# Designing a minibinder against a CheB-type methylesterase domain

The target is the CheB-type methylesterase domain of protein-glutamate methylesterase/protein-glutamine glutaminase from Hydrogenovibrio crunogenus.

Target sequence: SKPSHKVIALGASTGGTEAIKEVLMRLPSTTPAIVITQHIPASFSLPFAQRMNSVSEMEVTQAEDRQPILAGHVYIAPGDKHLLVERTSSGYICRLNDGPPVNRHKPSVDVMFRTVVQSVGKNAVGVLLTGMGADGAKGMKELQEIGVPTIVQDEKTCVVWGMPGEAVKLGAADYVLPLGSIPEKILALIKK

Starting binder sequence: MTKKEVKEKLKKFENNKLFKDVKESDLEIEDQDEENGEVYVKYKKGGKTYYIILQGDSVEIFTD

All structures and outcomes here come from computation, not from laboratory measurement.

## Tyr40→Leu + Phe62→Gln

Q: What happens when two aromatic residues on the binder's strands become leucine and glutamine?

A: Predicted binding is far weaker, and the parent sequence stays. Binder Tyr40 rested on target Pro41 and Phe44, while Phe62 nestled among target Thr17, Ile40, Phe44, Pro47, Phe48 and Arg51. The mutant cannot be placed reliably. This largely hydrophobic patch probably favors broad rings, though the two effects cannot be separated.

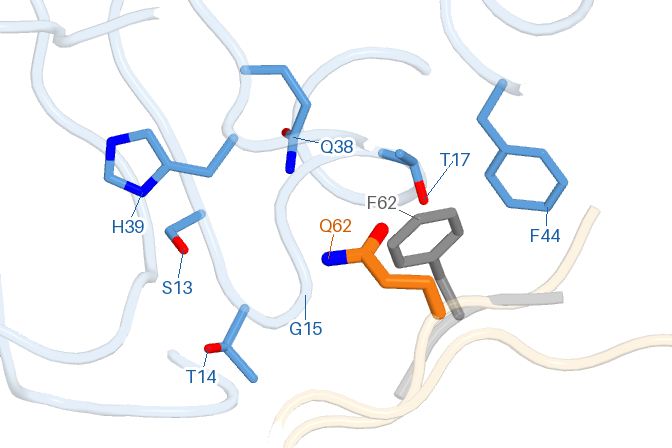
Phe62→Gln, with the old binder overlaid on the new pose, shows the old side chain in gray, the new in orange, and target residues including Thr17 and Phe44 in blue. Only one of the repeated predictions is pictured each time, with dashes for its possible hydrogen bonds; a bond that most other predictions lack is treated as absent in the text.

## Thr63→Ser + Asp64→Pro

Q: Suppose the binder ends in serine and proline instead?

A: The mutant outperforms in silico and becomes the parent sequence. Asp64 had no lasting partner, whereas Pro64 lies against target Pro47 and Gln50. Ser63, like threonine, only grazes target Arg51. The proline ring's fit against this helix is a plausible cause, but it is not tested alone.

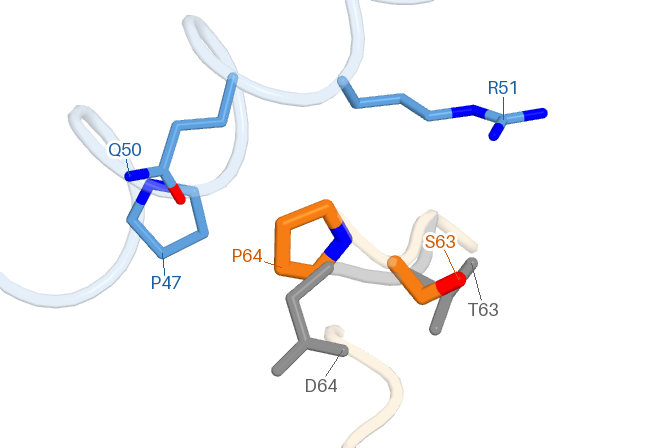
Thr63→Ser + Asp64→Pro beside target Pro47, Gln50 and Arg51.

## Ile52→Val

Q: Does trimming one carbon from a side chain on the binder's third strand matter?

A: It brings a slight predicted gain, and Val52 is carried forward. Both side chains merely brush target Phe44, so the contacts do not explain the difference.

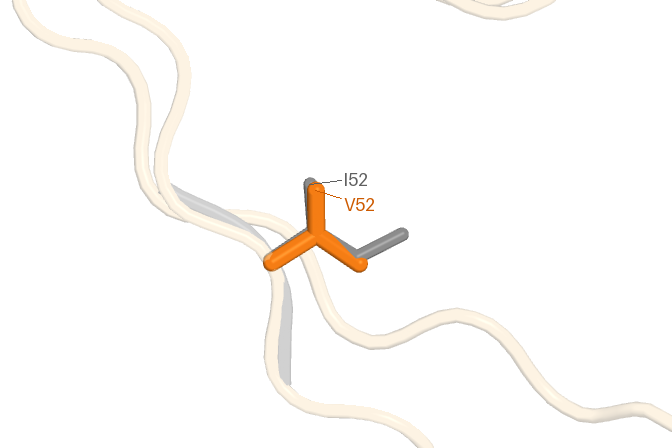
Ile52→Val, with no target residue near enough to draw.

## Glu30→Lys + Asn36→Glu + Ser58→Ile

Q: How do a charge reversal, a loop acid and a fourth-strand isoleucine fare together?

A: Predicted binding is about the same, so none is kept. Lys30 still touches target Ser43 and Phe44 but loses the hydrogen bond to Ser43. Glu36 exchanges contact with target Met132 for a hydrogen bond to target His105, and Ile58 settles against target Thr14 and Val159. Gains and losses may cancel.

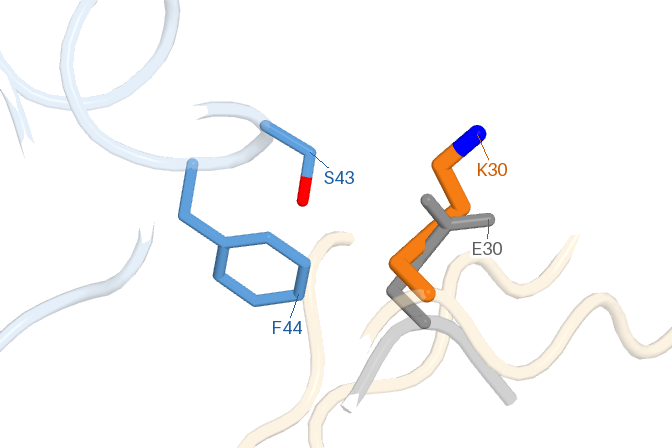
Glu30→Lys beside target Ser43 and Phe44.

## Glu30→Lys + Lys42→Asn

Q: What if the same reversal comes with an asparagine on the second strand?

A: The mutant ties in silico, and the parent sequence stands. Lys30 again gives up the hydrogen bond to target Ser43, and Asn42 just reaches target Phe44, where lysine made no regular contact. That bond appears dispensable, although new contacts from binder Asn36 to target Arg104 and His105 may compensate.

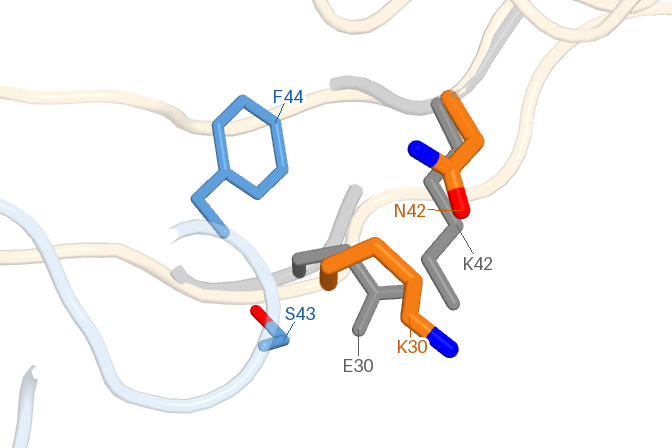
Glu30→Lys + Lys42→Asn near target Ser43 and Phe44.

## Val41→Leu + Pro64→Leu

Q: What does leucine do on the binder's second strand and at its end?

A: The pair gives a predicted loss and is dropped. Binder position 41 skims target Phe44 either way. Leu64 retains target Pro47 but trades Gln50 for Leu46, while binder Asp31 leaves target Pro41. Rigid proline may seat the tail better, though the added bulk of Leu41 could also matter.

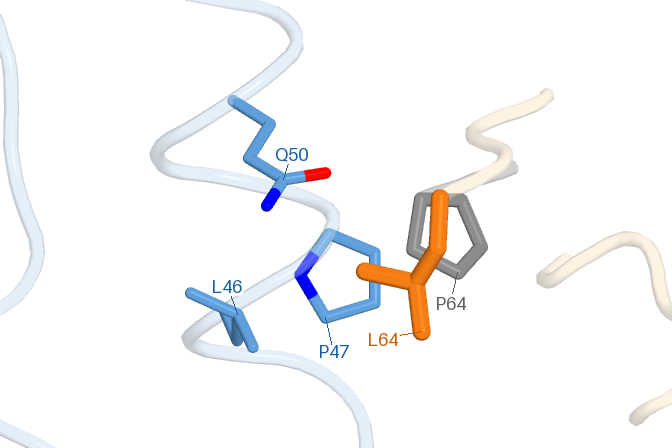
Pro64→Leu, with the old binder overlaid on the new pose, near target Leu46, Pro47 and Gln50.

## Ile61→Val + Ser63→Thr

Q: And two conservative substitutions near the binder's end?

A: Predicted binding hardly changes, and neither is adopted. Neither side chain at binder position 61 holds on to the target, and Thr63 only brushes target Pro47 and Arg51. A salt bridge appears between binder Asp33 and target Arg104 while binder Phe62 leaves target Thr17, perhaps an even trade.

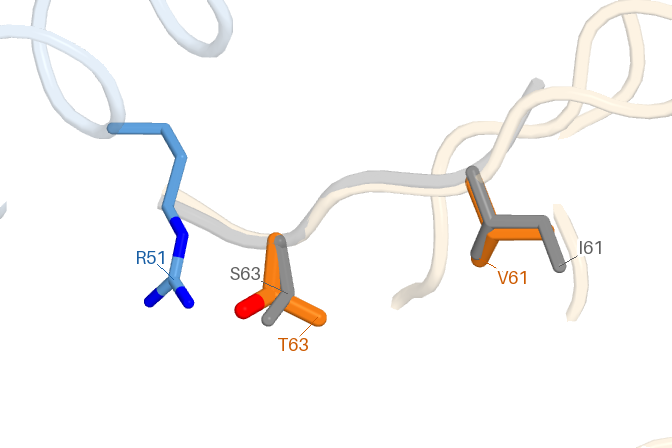
Ile61→Val + Ser63→Thr with target Arg51.

## Asn36→Glu + Glu38→Lys

Q: What follows when a loop gains an acid and the second strand swaps an acid for a base?

A: The mutant is level in silico and is set aside. Glu36 keeps the contact with target Met132, adding a salt bridge to Arg104 and a hydrogen bond to His105. Lys38 bonds to target Ser13, where glutamate bonded to Thr14. Added polar contacts need not pay off, possibly because they displace water.

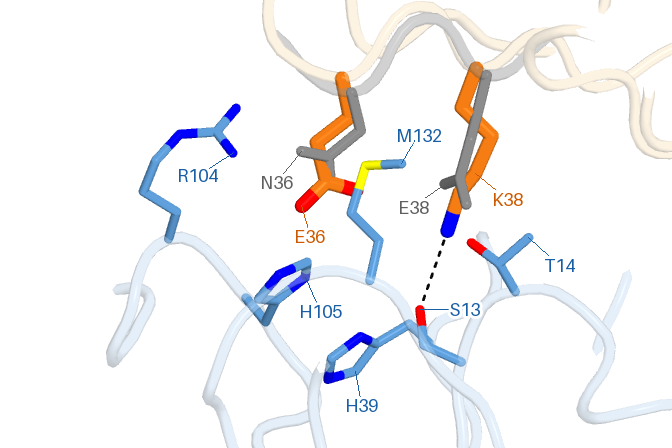
Asn36→Glu + Glu38→Lys among target Ser13, Thr14, Arg104, His105 and Met132.

## Phe62→Trp + Pro64→Tyr

Q: How does the binder fare with larger rings on its last strand and tail?

A: It underperforms in silico by a wide margin, so both are discarded. Trp62 touches the same target residues as phenylalanine, and Tyr64 even adds a hydrogen bond to target Gln50. However, binder Glu35 loses its salt bridge to target Arg104. Extra bulk at one end may disturb the fit elsewhere.

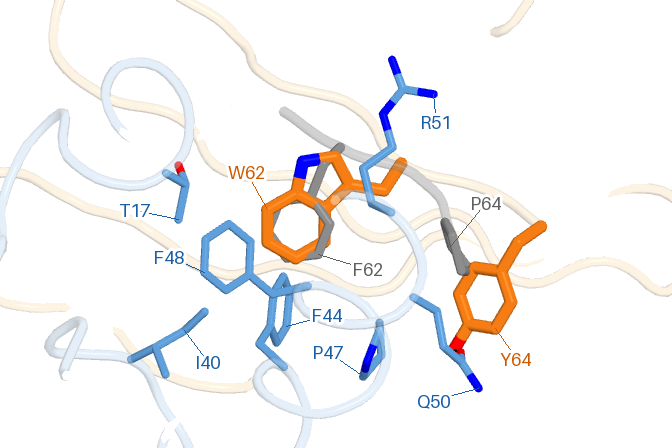
Phe62→Trp + Pro64→Tyr against target Phe44, Pro47, Phe48, Gln50 and Arg51.

## Glu60→Leu

Q: What if an acid on the fourth strand turns hydrophobic?

A: The predicted loss is large, and Glu60 stays. Its carboxylate hydrogen-bonds to the backbone of target Gly15, Gly16 and Thr17, and to the Thr17 side chain. A helix begins here, and its exposed backbone NH groups suit a negative charge. Leucine cannot accept these bonds and scarcely reaches target Thr17 and Glu18. As the only substitution, it points to Glu60 as an anchor.

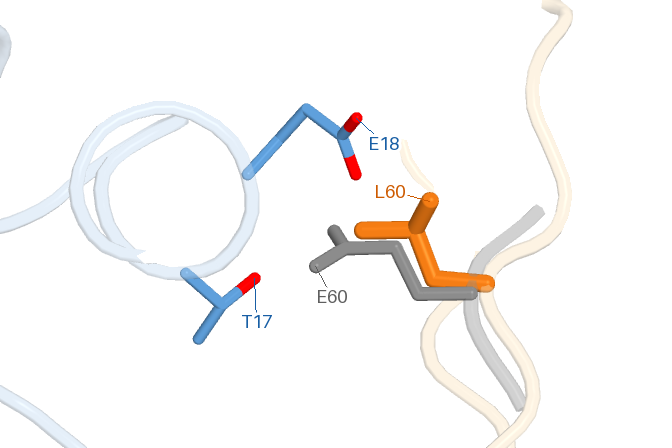
Glu60→Leu, with the old binder overlaid on the new pose, beside target Thr17 and Glu18.

## Asp31→Glu + Asn36→Glu

Q: What comes of glutamates on both the first strand and the following loop?

A: Predicted binding is probably weaker, and the parent sequence is retained. Glu31 lies on target Pro41 as aspartate did, and Glu36 again adds bonds to target Arg104 and His105. These contacts offer no clear reason for a loss.

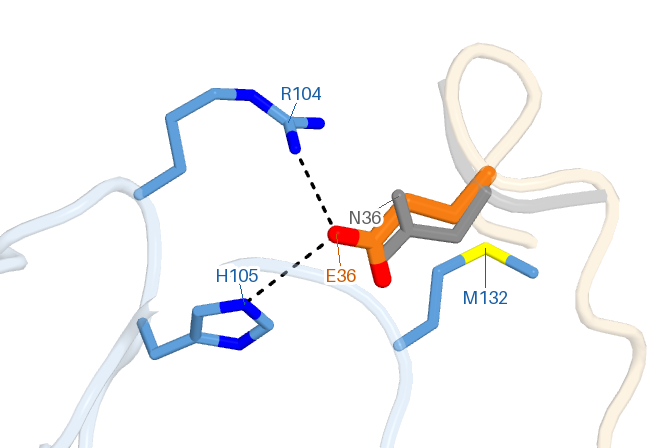
Asn36→Glu with target Arg104, His105 and Met132.

## Asp31→Leu + Ile53→Asn

Q: Suppose the first strand becomes more hydrophobic and the third more polar?

A: Predicted binding is much weaker, and neither substitution survives. Leu31 still meets target Pro41, but Asn53 gives up isoleucine's contact with target Phe44. The binder shifts, losing its bonds from Glu30 to target Ser43 and from Glu35 to target Arg104. Removing hydrophobic cover from Phe44 is the likelier cause, though it is not isolated.

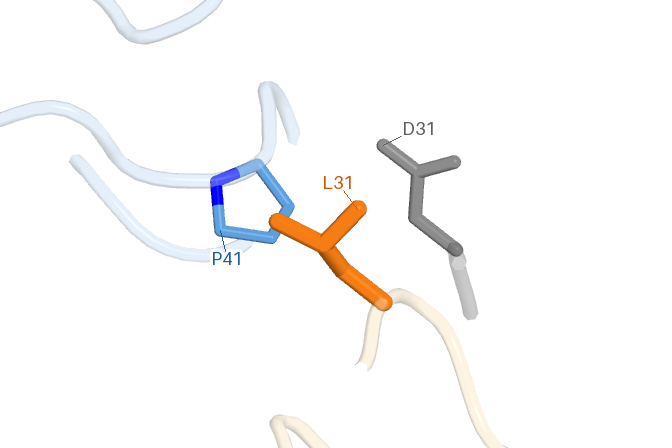
Asp31→Leu beside target Pro41.

## Asn36→Glu + Glu38→Lys + Ser58→Ile

Q: What do these previously tried substitutions do in a new combination?

A: The mutant slightly outperforms in silico, and all three enter the parent sequence. Glu36 forms a salt bridge with target Arg104, and Lys38 bonds to target Ser13 in place of Thr14. Where serine hardly reached target Val159, Ile58 rests on both Val159 and Thr14. The first two substitutions tied without it, so isoleucine's larger nonpolar surface seems to tip the balance here, although it brought no net gain alongside Lys30 and Glu36.

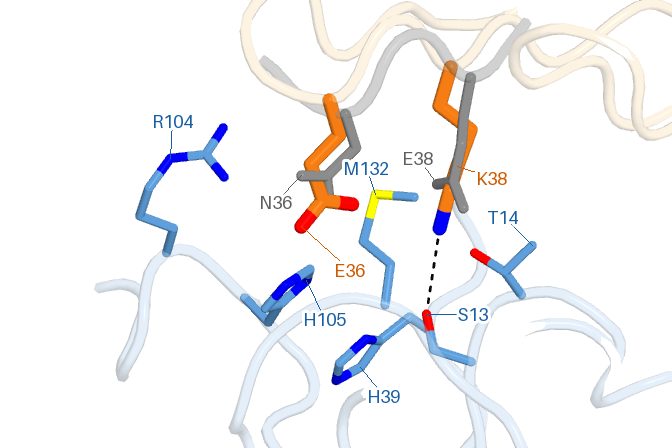
Asn36→Glu + Glu38→Lys near target Ser13, Thr14, Arg104 and Met132.

## Glu36→Asn + Pro64→Asn

Q: How does asparagine fare back in the loop and also at the binder's end?

A: The result is a predicted loss, leaving the parent sequence in place. Asn36 replaces the salt bridge to target Arg104 with a backbone hydrogen bond and leaves Met132. Asn64 keeps target Pro47 but hydrogen-bonds to Gln50 instead of lying against it. Binder Asp33 also loses its bridge to target Arg104. Reduced charge pairing, a looser tail or both could be responsible.

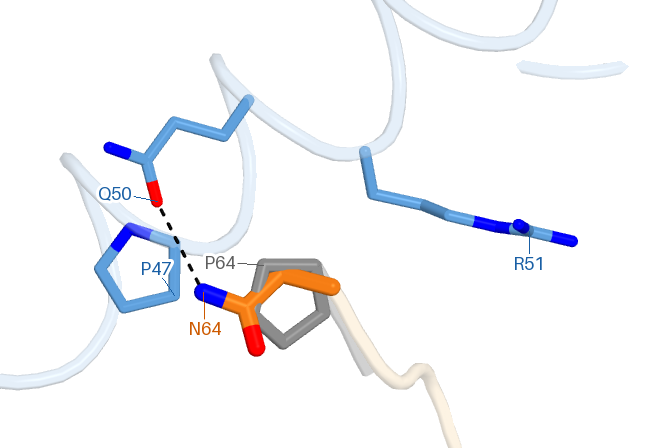
Pro64→Asn beside target Pro47, Gln50 and Arg51.

## Val59→Leu + Ile61→Val

Q: What if one fourth-strand side chain grows while another shrinks?

A: Predicted binding is slightly stronger, and both are kept. Neither position engages the target consistently, before or after, so contacts leave this unexplained. The binder's internal packing may be adjusting. Val61 gave no advantage earlier with Thr63, which hints at Leu59 or the pairing.

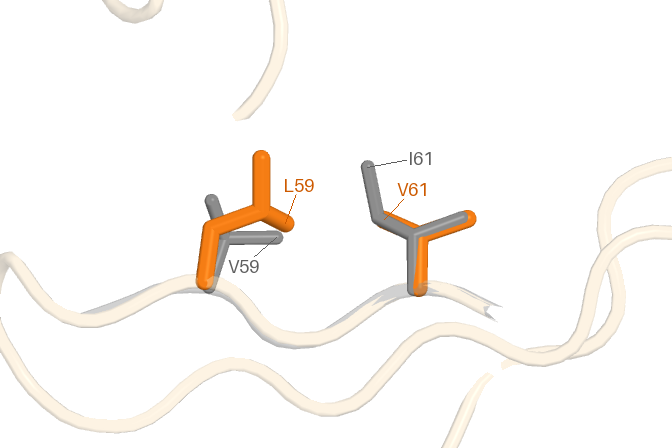
Val59→Leu + Ile61→Val, with no target residue close enough to show.

## Gln55→Glu + Ser63→Thr

Q: What happens when a third-strand amide becomes an acid and threonine returns to the tail?

A: The mutant underperforms in silico and is not kept. Glu55 preserves the hydrogen bond to target Thr14 but loses glutamine's contact with Met132, and binder Lys38 lets go of target Ser13. Thr63 remains marginal at target Arg51 and was tolerated in an earlier pair, so the new charge is the more plausible cause.

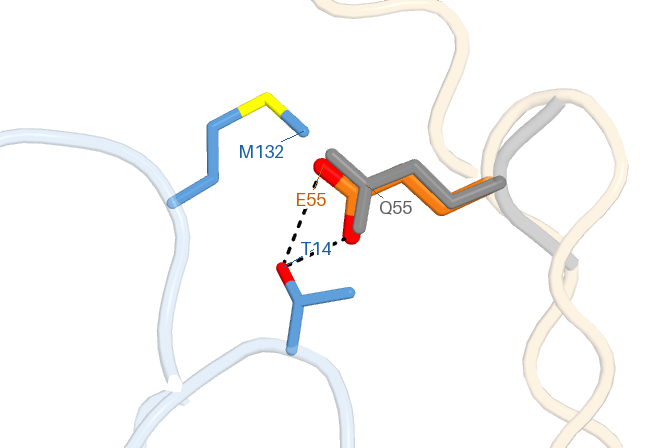
Gln55→Glu beside target Thr14 and Met132.

## The final design and what this target wants

The best design carries Asn36→Glu + Glu38→Lys + Ile52→Val + Ser58→Ile + Val59→Leu + Ile61→Val + Thr63→Ser + Asp64→Pro. Its predicted binding is far stronger than the starting binder's, and its interface is modelled with confidence.

Final binder sequence: MTKKEVKEKLKKFENNKLFKDVKESDLEIEDQDEEEGKVYVKYKKGGKTYYVILQGDILEVFSP

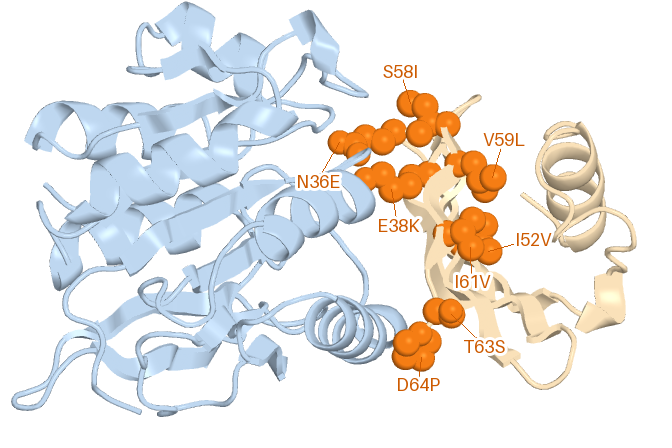
The final complex, with the target in pale blue, the binder in pale orange and side chains that differ from the start as orange spheres.

The predictions favor a glutamate at binder position 60, facing the backbone of target Gly15 to Thr17. They also favor hydrophobic cover around target Phe44 and Pro47, supplied by binder Tyr40, Tyr51, Ile53 and Phe62, with compact Pro64 at the edge.

Around this core, the favored binder sets neutral Gln55 against target Thr14 and Met132, and nonpolar Ile58 against target Thr14 and Val159. Its acids Asp33, Glu35 and Glu36 pair with target Arg104, although extra salt bridges there do not reliably bring a predicted gain.

The clearest thing to avoid is replacing the Glu60 carboxylate with a hydrophobic group. Paired substitutions also argue, less directly, against polar residues at binder positions 53 and 62, larger rings at 62 and 64, an acid at 55, and giving up Pro64.